Target, a HutD family protein from an unclassified Flavobacterium: MKIHIISLEQLKPNLWAGGSTYQYYLYPSNSSYAEKDFLFRISSATIEQSPSVFTQFQGYTRYLSMLDNTLDVTINESAQHFEKQQIFLFDSNDTVVSTSLGTDFNWMIHKSIKQHHLEITKQSQQSNNPFILLFALEAVEIAIQEQIYNLEKSSCIVIENPEKTTLRLNFDTSLIFMTLTI

Starting minibinder, 67 residues: MSEEEEKREEEIEEIEFALEILAEMQALAKYLQKRGEEKKAKIVLRKMKGLVKWVREQSKDLGIPLN

The binder set two helices and a C-terminal loop against a site built from target strands and loops. Helix 1 met target P51, D72, T74 and T99, while helix 2 crossed target T74, N76, E77, T95, V97, V53 and Q56. The loop reached target W16 and I47 and ran alongside target V53 to T55.

All structures here, and every gain or loss in binding, were computed rather than measured. Each design added binder mutations to the parent, meaning the best design up to that point, and was compared with it.

The bottom line on L45S with P65Y was much poorer predicted binding. In the parent, L45 on helix 2 had packed against target T74 and E77, and P65 in the loop against target W16. The variant could not be placed reliably, so its contacts were unknown. Serine may have been too short to cover the leucine's patch, though the tyrosine could also have been responsible.

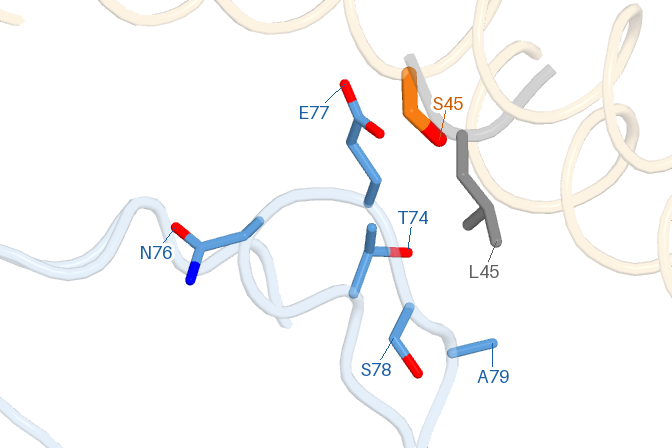
L45S near target T74, E77 and A79, with the old side chain in gray, the new one in orange and target residues in blue. Only one of the repeated predictions is pictured each time, with dashes for its possible hydrogen bonds; the text counts only contacts that most of the models share.

For A23K with P65K, the computed effect on affinity was strongly beneficial. K23 on helix 1 packed against target P51, as the alanine had. K65 kept the contact with target W16 and added a backbone-to-backbone hydrogen bond with target A17. Lysine's long hydrocarbon stem can lie against such rings while its charge stays in water, which may have suited both positions. This design became the parent.

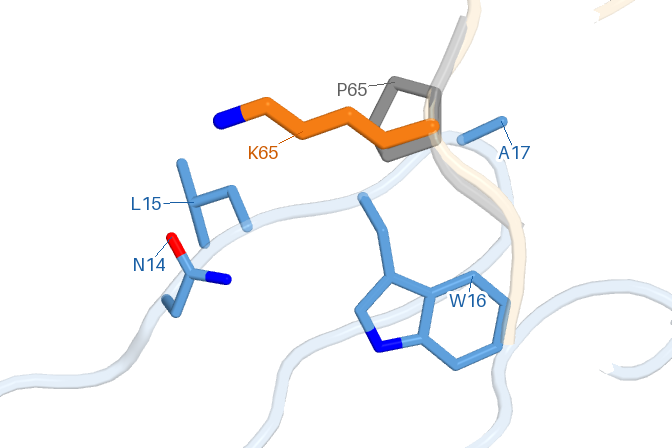
P65K beside target L15, W16 and A17.

The Q26S/K65P variant was predicted to bind the target much worse. Q26 on helix 1 had hydrogen-bonded to target T74 and T99, whereas the shorter serine only grazed T99. The restored proline kept both the W16 packing and the A17 backbone bond, so that bond did not require lysine. Losing the glutamine's bonds was a possible cause, but neither mutation was tested alone.

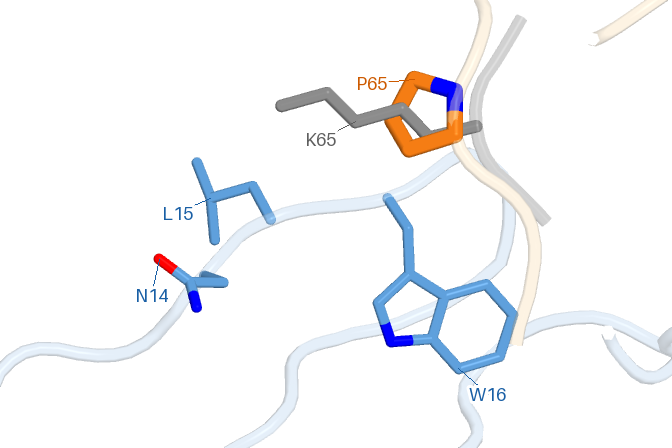
K65P beside target N14, L15 and W16.

Modelled with the target, the L22P/K42A variant appeared to be a far weaker binder. L22 had only brushed target P51 and V53, and K42 on helix 2 had made no consistent contact. No dependable binding position emerged. Proline lacks the backbone NH that a helix needs, so the likelier problem was distortion of helix 1.

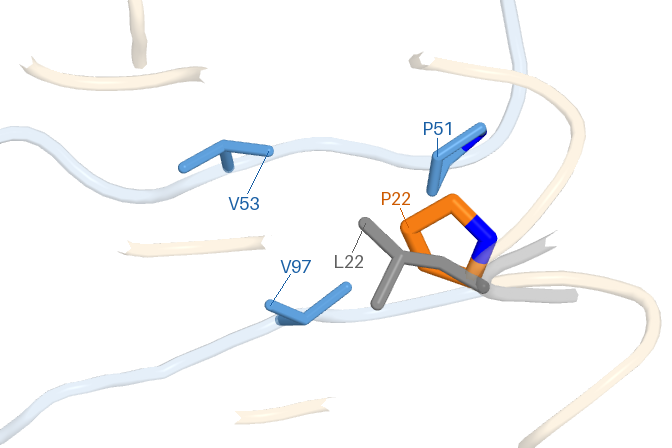
L22P near target P51, V53 and V97.

K42H with L66Q came down to much poorer predicted binding. H42 gained packing and a hydrogen bond with target E77. In the loop, Q66 stayed at the fringe of target W16, V53 and T55, just as the leucine had. These contacts did not explain the loss.

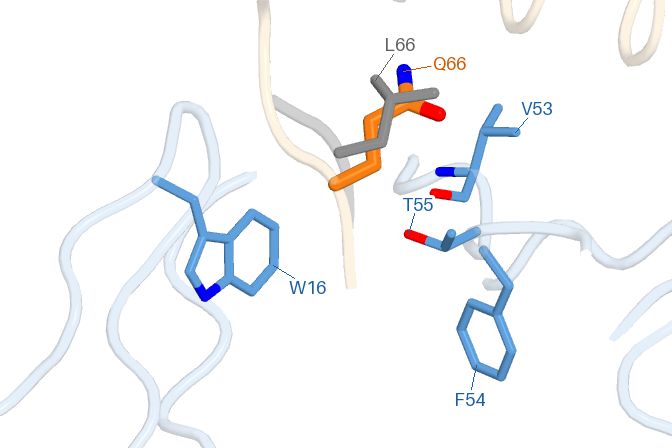
L66Q near target W16, V53 and T55.

The expected effect of Q33E with L45K on affinity was strongly detrimental. Q33 on helix 1 had lightly touched target A79, and L45 had lain against target E77, S78 and A79. The model could not settle on a placement for the variant. A lysine near E77 might seem attractive, but the position may have needed an uncharged packing surface instead.

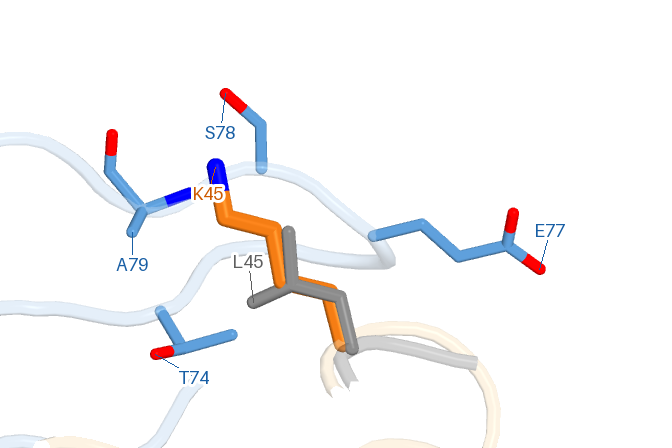
L45K near target T74, E77, S78 and A79, with the variant laid onto the parent's pose.

The L19V/N67W variant was computed to bind much less well. L19 on helix 1 had rested on target P51. The terminal N67 had packed against target W16 and F54 and paired its backbone with target V53 and T55. With the new arrangement uncertain, either a valine too short to reach P51 or a tryptophan too bulky for the terminal site could have been the cause.

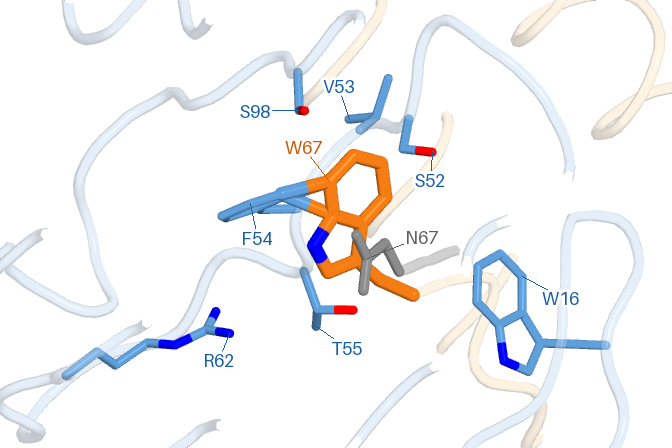
N67W near target W16 and S52 to T55.

In the modelled complex, the L19M/K30F variant looked like a stronger binder. M19 kept the contact with target P51 and extended to V53. On the same helix, F30 gave up the lysine's salt bridge with target D72 and packed against D72, A79 and Q80. Binder Q33 also gained packing and a hydrogen bond to the backbone of target A79, although helix 2 lost some contacts. Broader nonpolar coverage may have outweighed an exposed charge pair, and both mutations were carried forward.

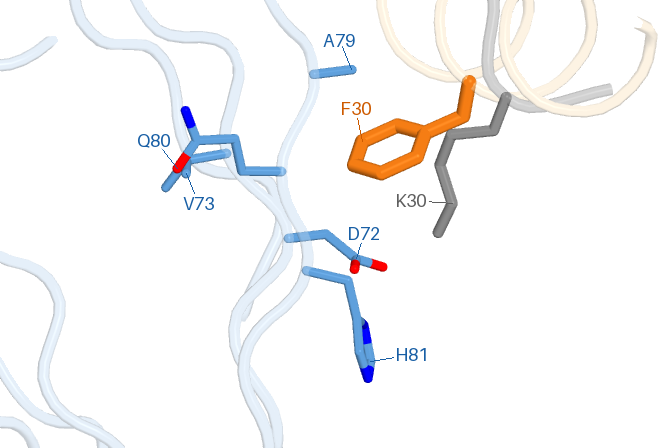
K30F among target D72, V73, A79, Q80 and H81.

The net result of Q33E with L66F was poorer predicted binding. E33 lost the hydrogen bond to target A79 and most of the contact, consistent with glutamate lacking the amide's hydrogen-bond donor. F66 stayed on target V53 and gained a backbone bond to T55, but neighboring binder N67 lost its backbone pairing with V53. New bonds from binder Q26 and K42 apparently did not compensate.

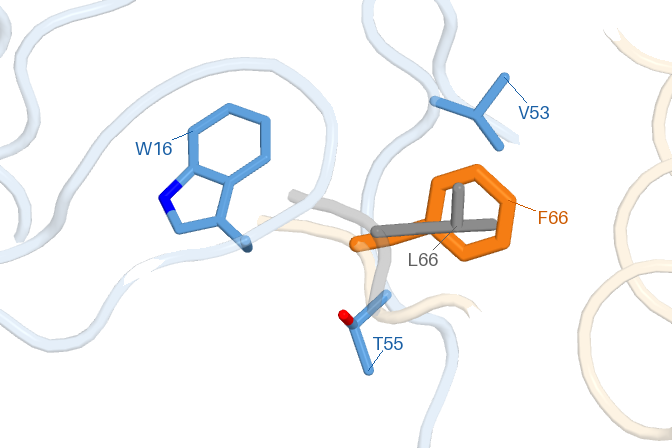
L66F beside target W16, V53 and T55.

For Q33T with V55M, the predicted effect on affinity was detrimental. T33 also lost the bond to target A79, probably because it was too short. On helix 2, M55 made no more of target V53 than the valine had. Helix 1 picked up contacts with target V97 and D72, while binder K65 lost its backbone bond to target A17.

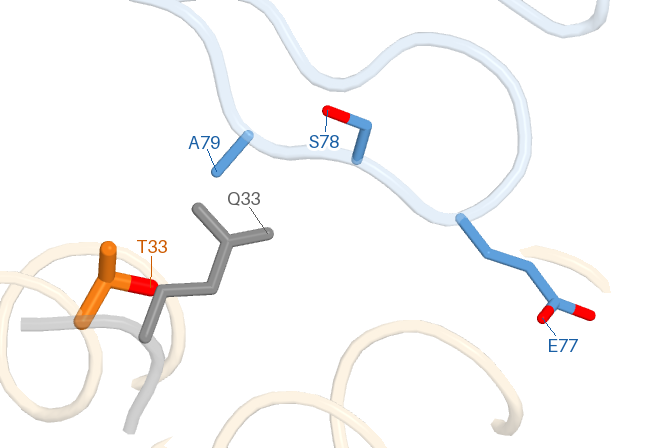
Q33T near target E77, S78 and A79.

The F30T/N67T variant was expected to bind the target much worse. It replaced both the ring lying on target D72, A79 and Q80 and the terminal residue nestled against target W16, S52 and F54. No trustworthy complex was obtained. A short, branched threonine may have filled either site poorly.

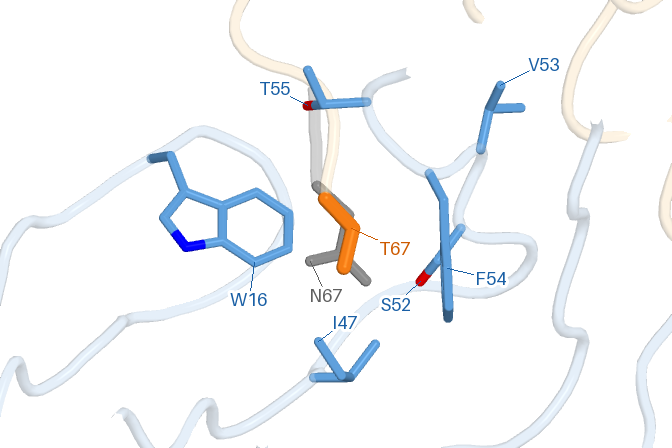
N67T near target W16, I47, S52 and F54.

Modelled against the target, the Q26S/L45M/N67K variant seemed a stronger binder. K67 preserved the backbone bonds to target V53 and T55 and the existing packing, then added contact with target I47 and a salt bridge to D104. Lysine suited a site with nonpolar walls and an acid within reach. M45 extended the leucine's coverage to target A79, and binder M48 gained contact with target V97.

S26 again lost hydrogen bonding to target T99, so the glutamine was dispensable in this setting. The serine may simply have been carried by the other two changes. All three entered the new parent.

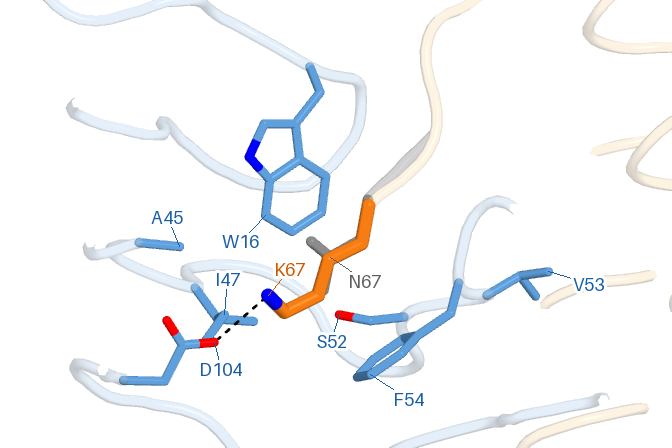
N67K among target W16, I47, F54 and D104.

The bottom line on K49S with V52R was a large drop in predicted binding. On helix 2, K49 had packed against target N76 and T95, and V52 against T95. The variant had no convincing placement. Shortening one side chain while putting a large, charged one in place of the other may have spoiled the fit around T95.

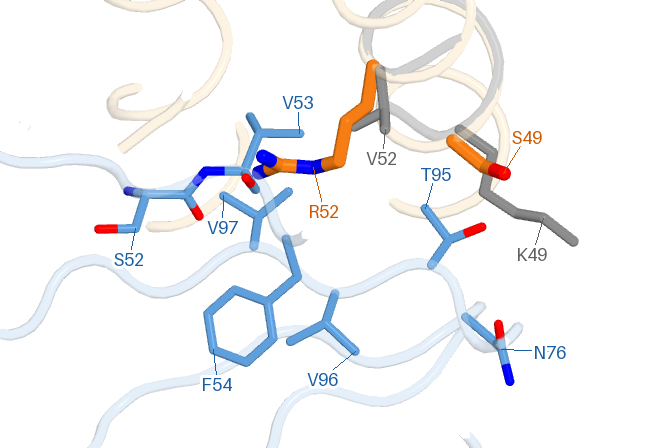
V52R and K49S near target N76, T95 and V97, with the variant laid onto the parent's pose.

The computed effect of K23P, F30Y and K42E on affinity was strongly detrimental. K23 had packed against target S50 and P51, F30 had covered target D72, V73, A79 and Q80, and K42 had skimmed target E77. The binder's position was left unresolved, and each mutation was suspect. Proline could have bent helix 1, tyrosine added a hydroxyl at a packed site, and glutamate could have repelled E77.

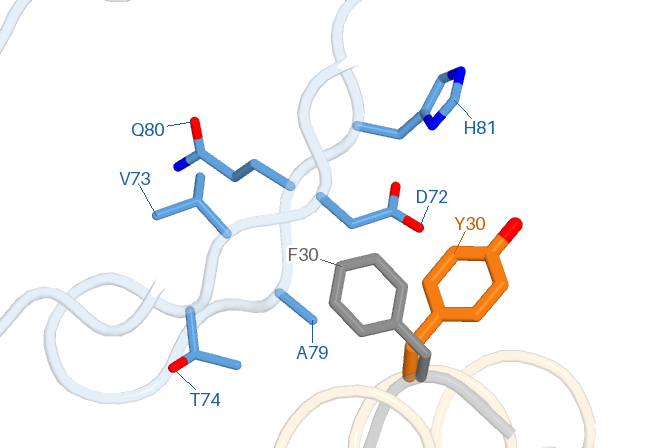
F30Y near target D72, V73, A79 and Q80, with the variant laid onto the parent's pose.

The M19F/F30Y/K67L variant was predicted to bind far less well. It again could not be positioned with confidence. Leucine could not have kept the salt bridge from K67 to target D104, and a rigid ring may have fitted target P51 and V53 less well than the flexible M19. F30Y recurred here, but its own effect remained unknown.

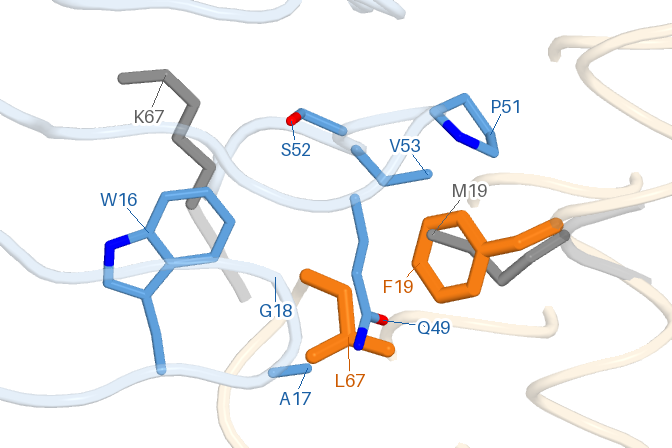
K67L and M19F near target W16, P51, S52 and V53, with the variant laid onto the parent's pose.

In its modelled complex, the M45V/K67W variant appeared to be a weaker binder. V45 kept target T74, E77 and S78 but no longer reached A79. W67 retained contact with target V53 and F54, yet lost W16, I47, S52, the bonds to T55 and the D104 salt bridge. Binder K65 also came off target W16, suggesting that the bulky ring had unseated the loop.

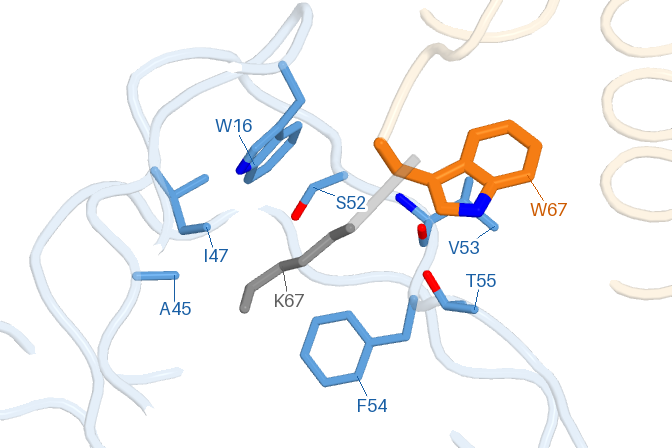
K67W near target W16, I47, V53 and F54.

F30I with I64M amounted to poorer predicted binding. I30 only grazed target D72 and A79, where the phenylalanine had also covered V73 and Q80. In the loop, M64 was as marginal to target A17 as the isoleucine had been, and binder R56 lost its bond to the backbone of target Q56. The lost packing suggested that position 30 needed size and shape as well as hydrophobicity.

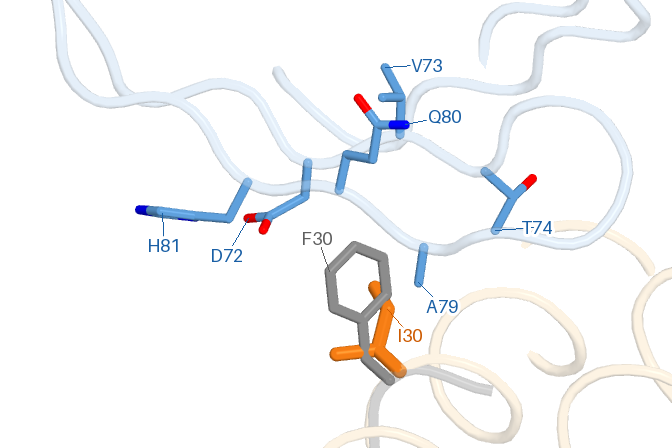
F30I near target D72, V73, A79 and Q80.

For K23Q with V55A, the expected effect on affinity was strongly detrimental. The binder adopted a different pose, with Q23 away from target S50 and P51 and only just reaching target E146 and R168. A55 lost the valine's slight contact with target V53. These small local changes did not explain the move.

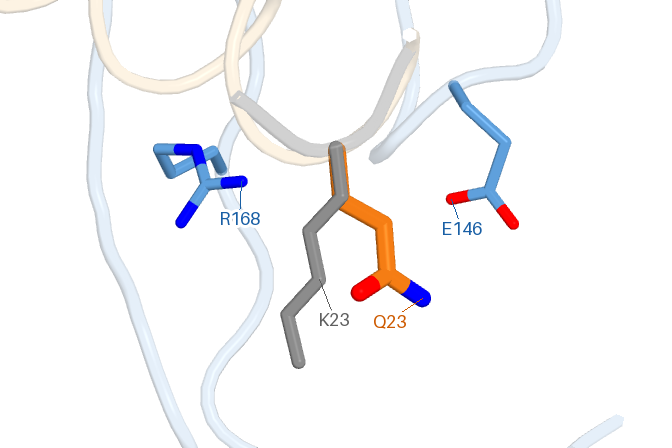
K23Q near target E146 and R168, with the parent laid onto the variant's pose.

The best design overall was the Q26S/L45M/N67K variant, which also carried L19M, A23K, K30F and P65K. It had a confidently modelled interface and was predicted to bind much better than the starting design.

Final sequence: MSEEEEKREEEIEEIEFAMEILKEMSALAFYLQKRGEEKKAKIVMRKMKGLVKWVREQSKDLGIKLK

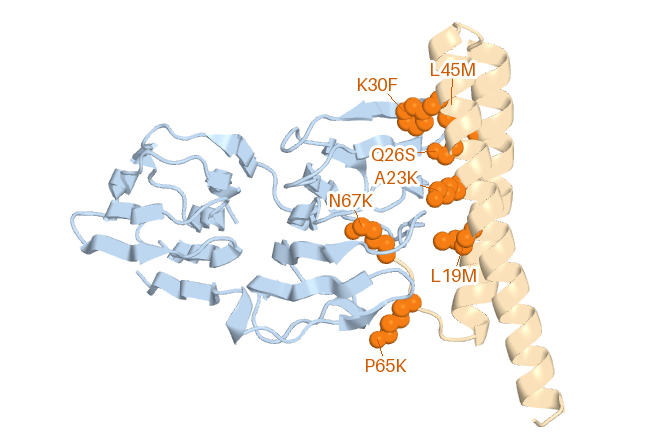
The final complex, with the target in pale blue, the binder in pale orange and side chains that differ from the start as orange spheres.

Since mutations always came in groups, the preferences at single positions were inferences. In the binder's loop, the predictions favored backbone pairing with target A17, V53 and T55, with K65 lying on target W16. Position 67 did best with a long, slim, positive side chain that could pack against target W16, I47 and F54 and reach D104.

On helix 1, they favored M19 and K23 around target P51, a phenylalanine at 30 over target D72, V73, A79 and Q80, and a glutamine at 33 to bond with the backbone of target A79. On helix 2, they favored a long nonpolar residue at 45, with methionine spanning target T74 and E77 to A79. Binder M48, K49 and V52 supplied packing around target T74, N76, T95 and V97, while R46 formed a salt bridge with target E77 and R56 hydrogen-bonded to target Q56.

The predictions argued against prolines in helix 1, against threonine, isoleucine or tyrosine at 30, and against glutamate or threonine at 33. They also disfavored designs with short or charged residues at 45, or with tryptophan, threonine or leucine at 67.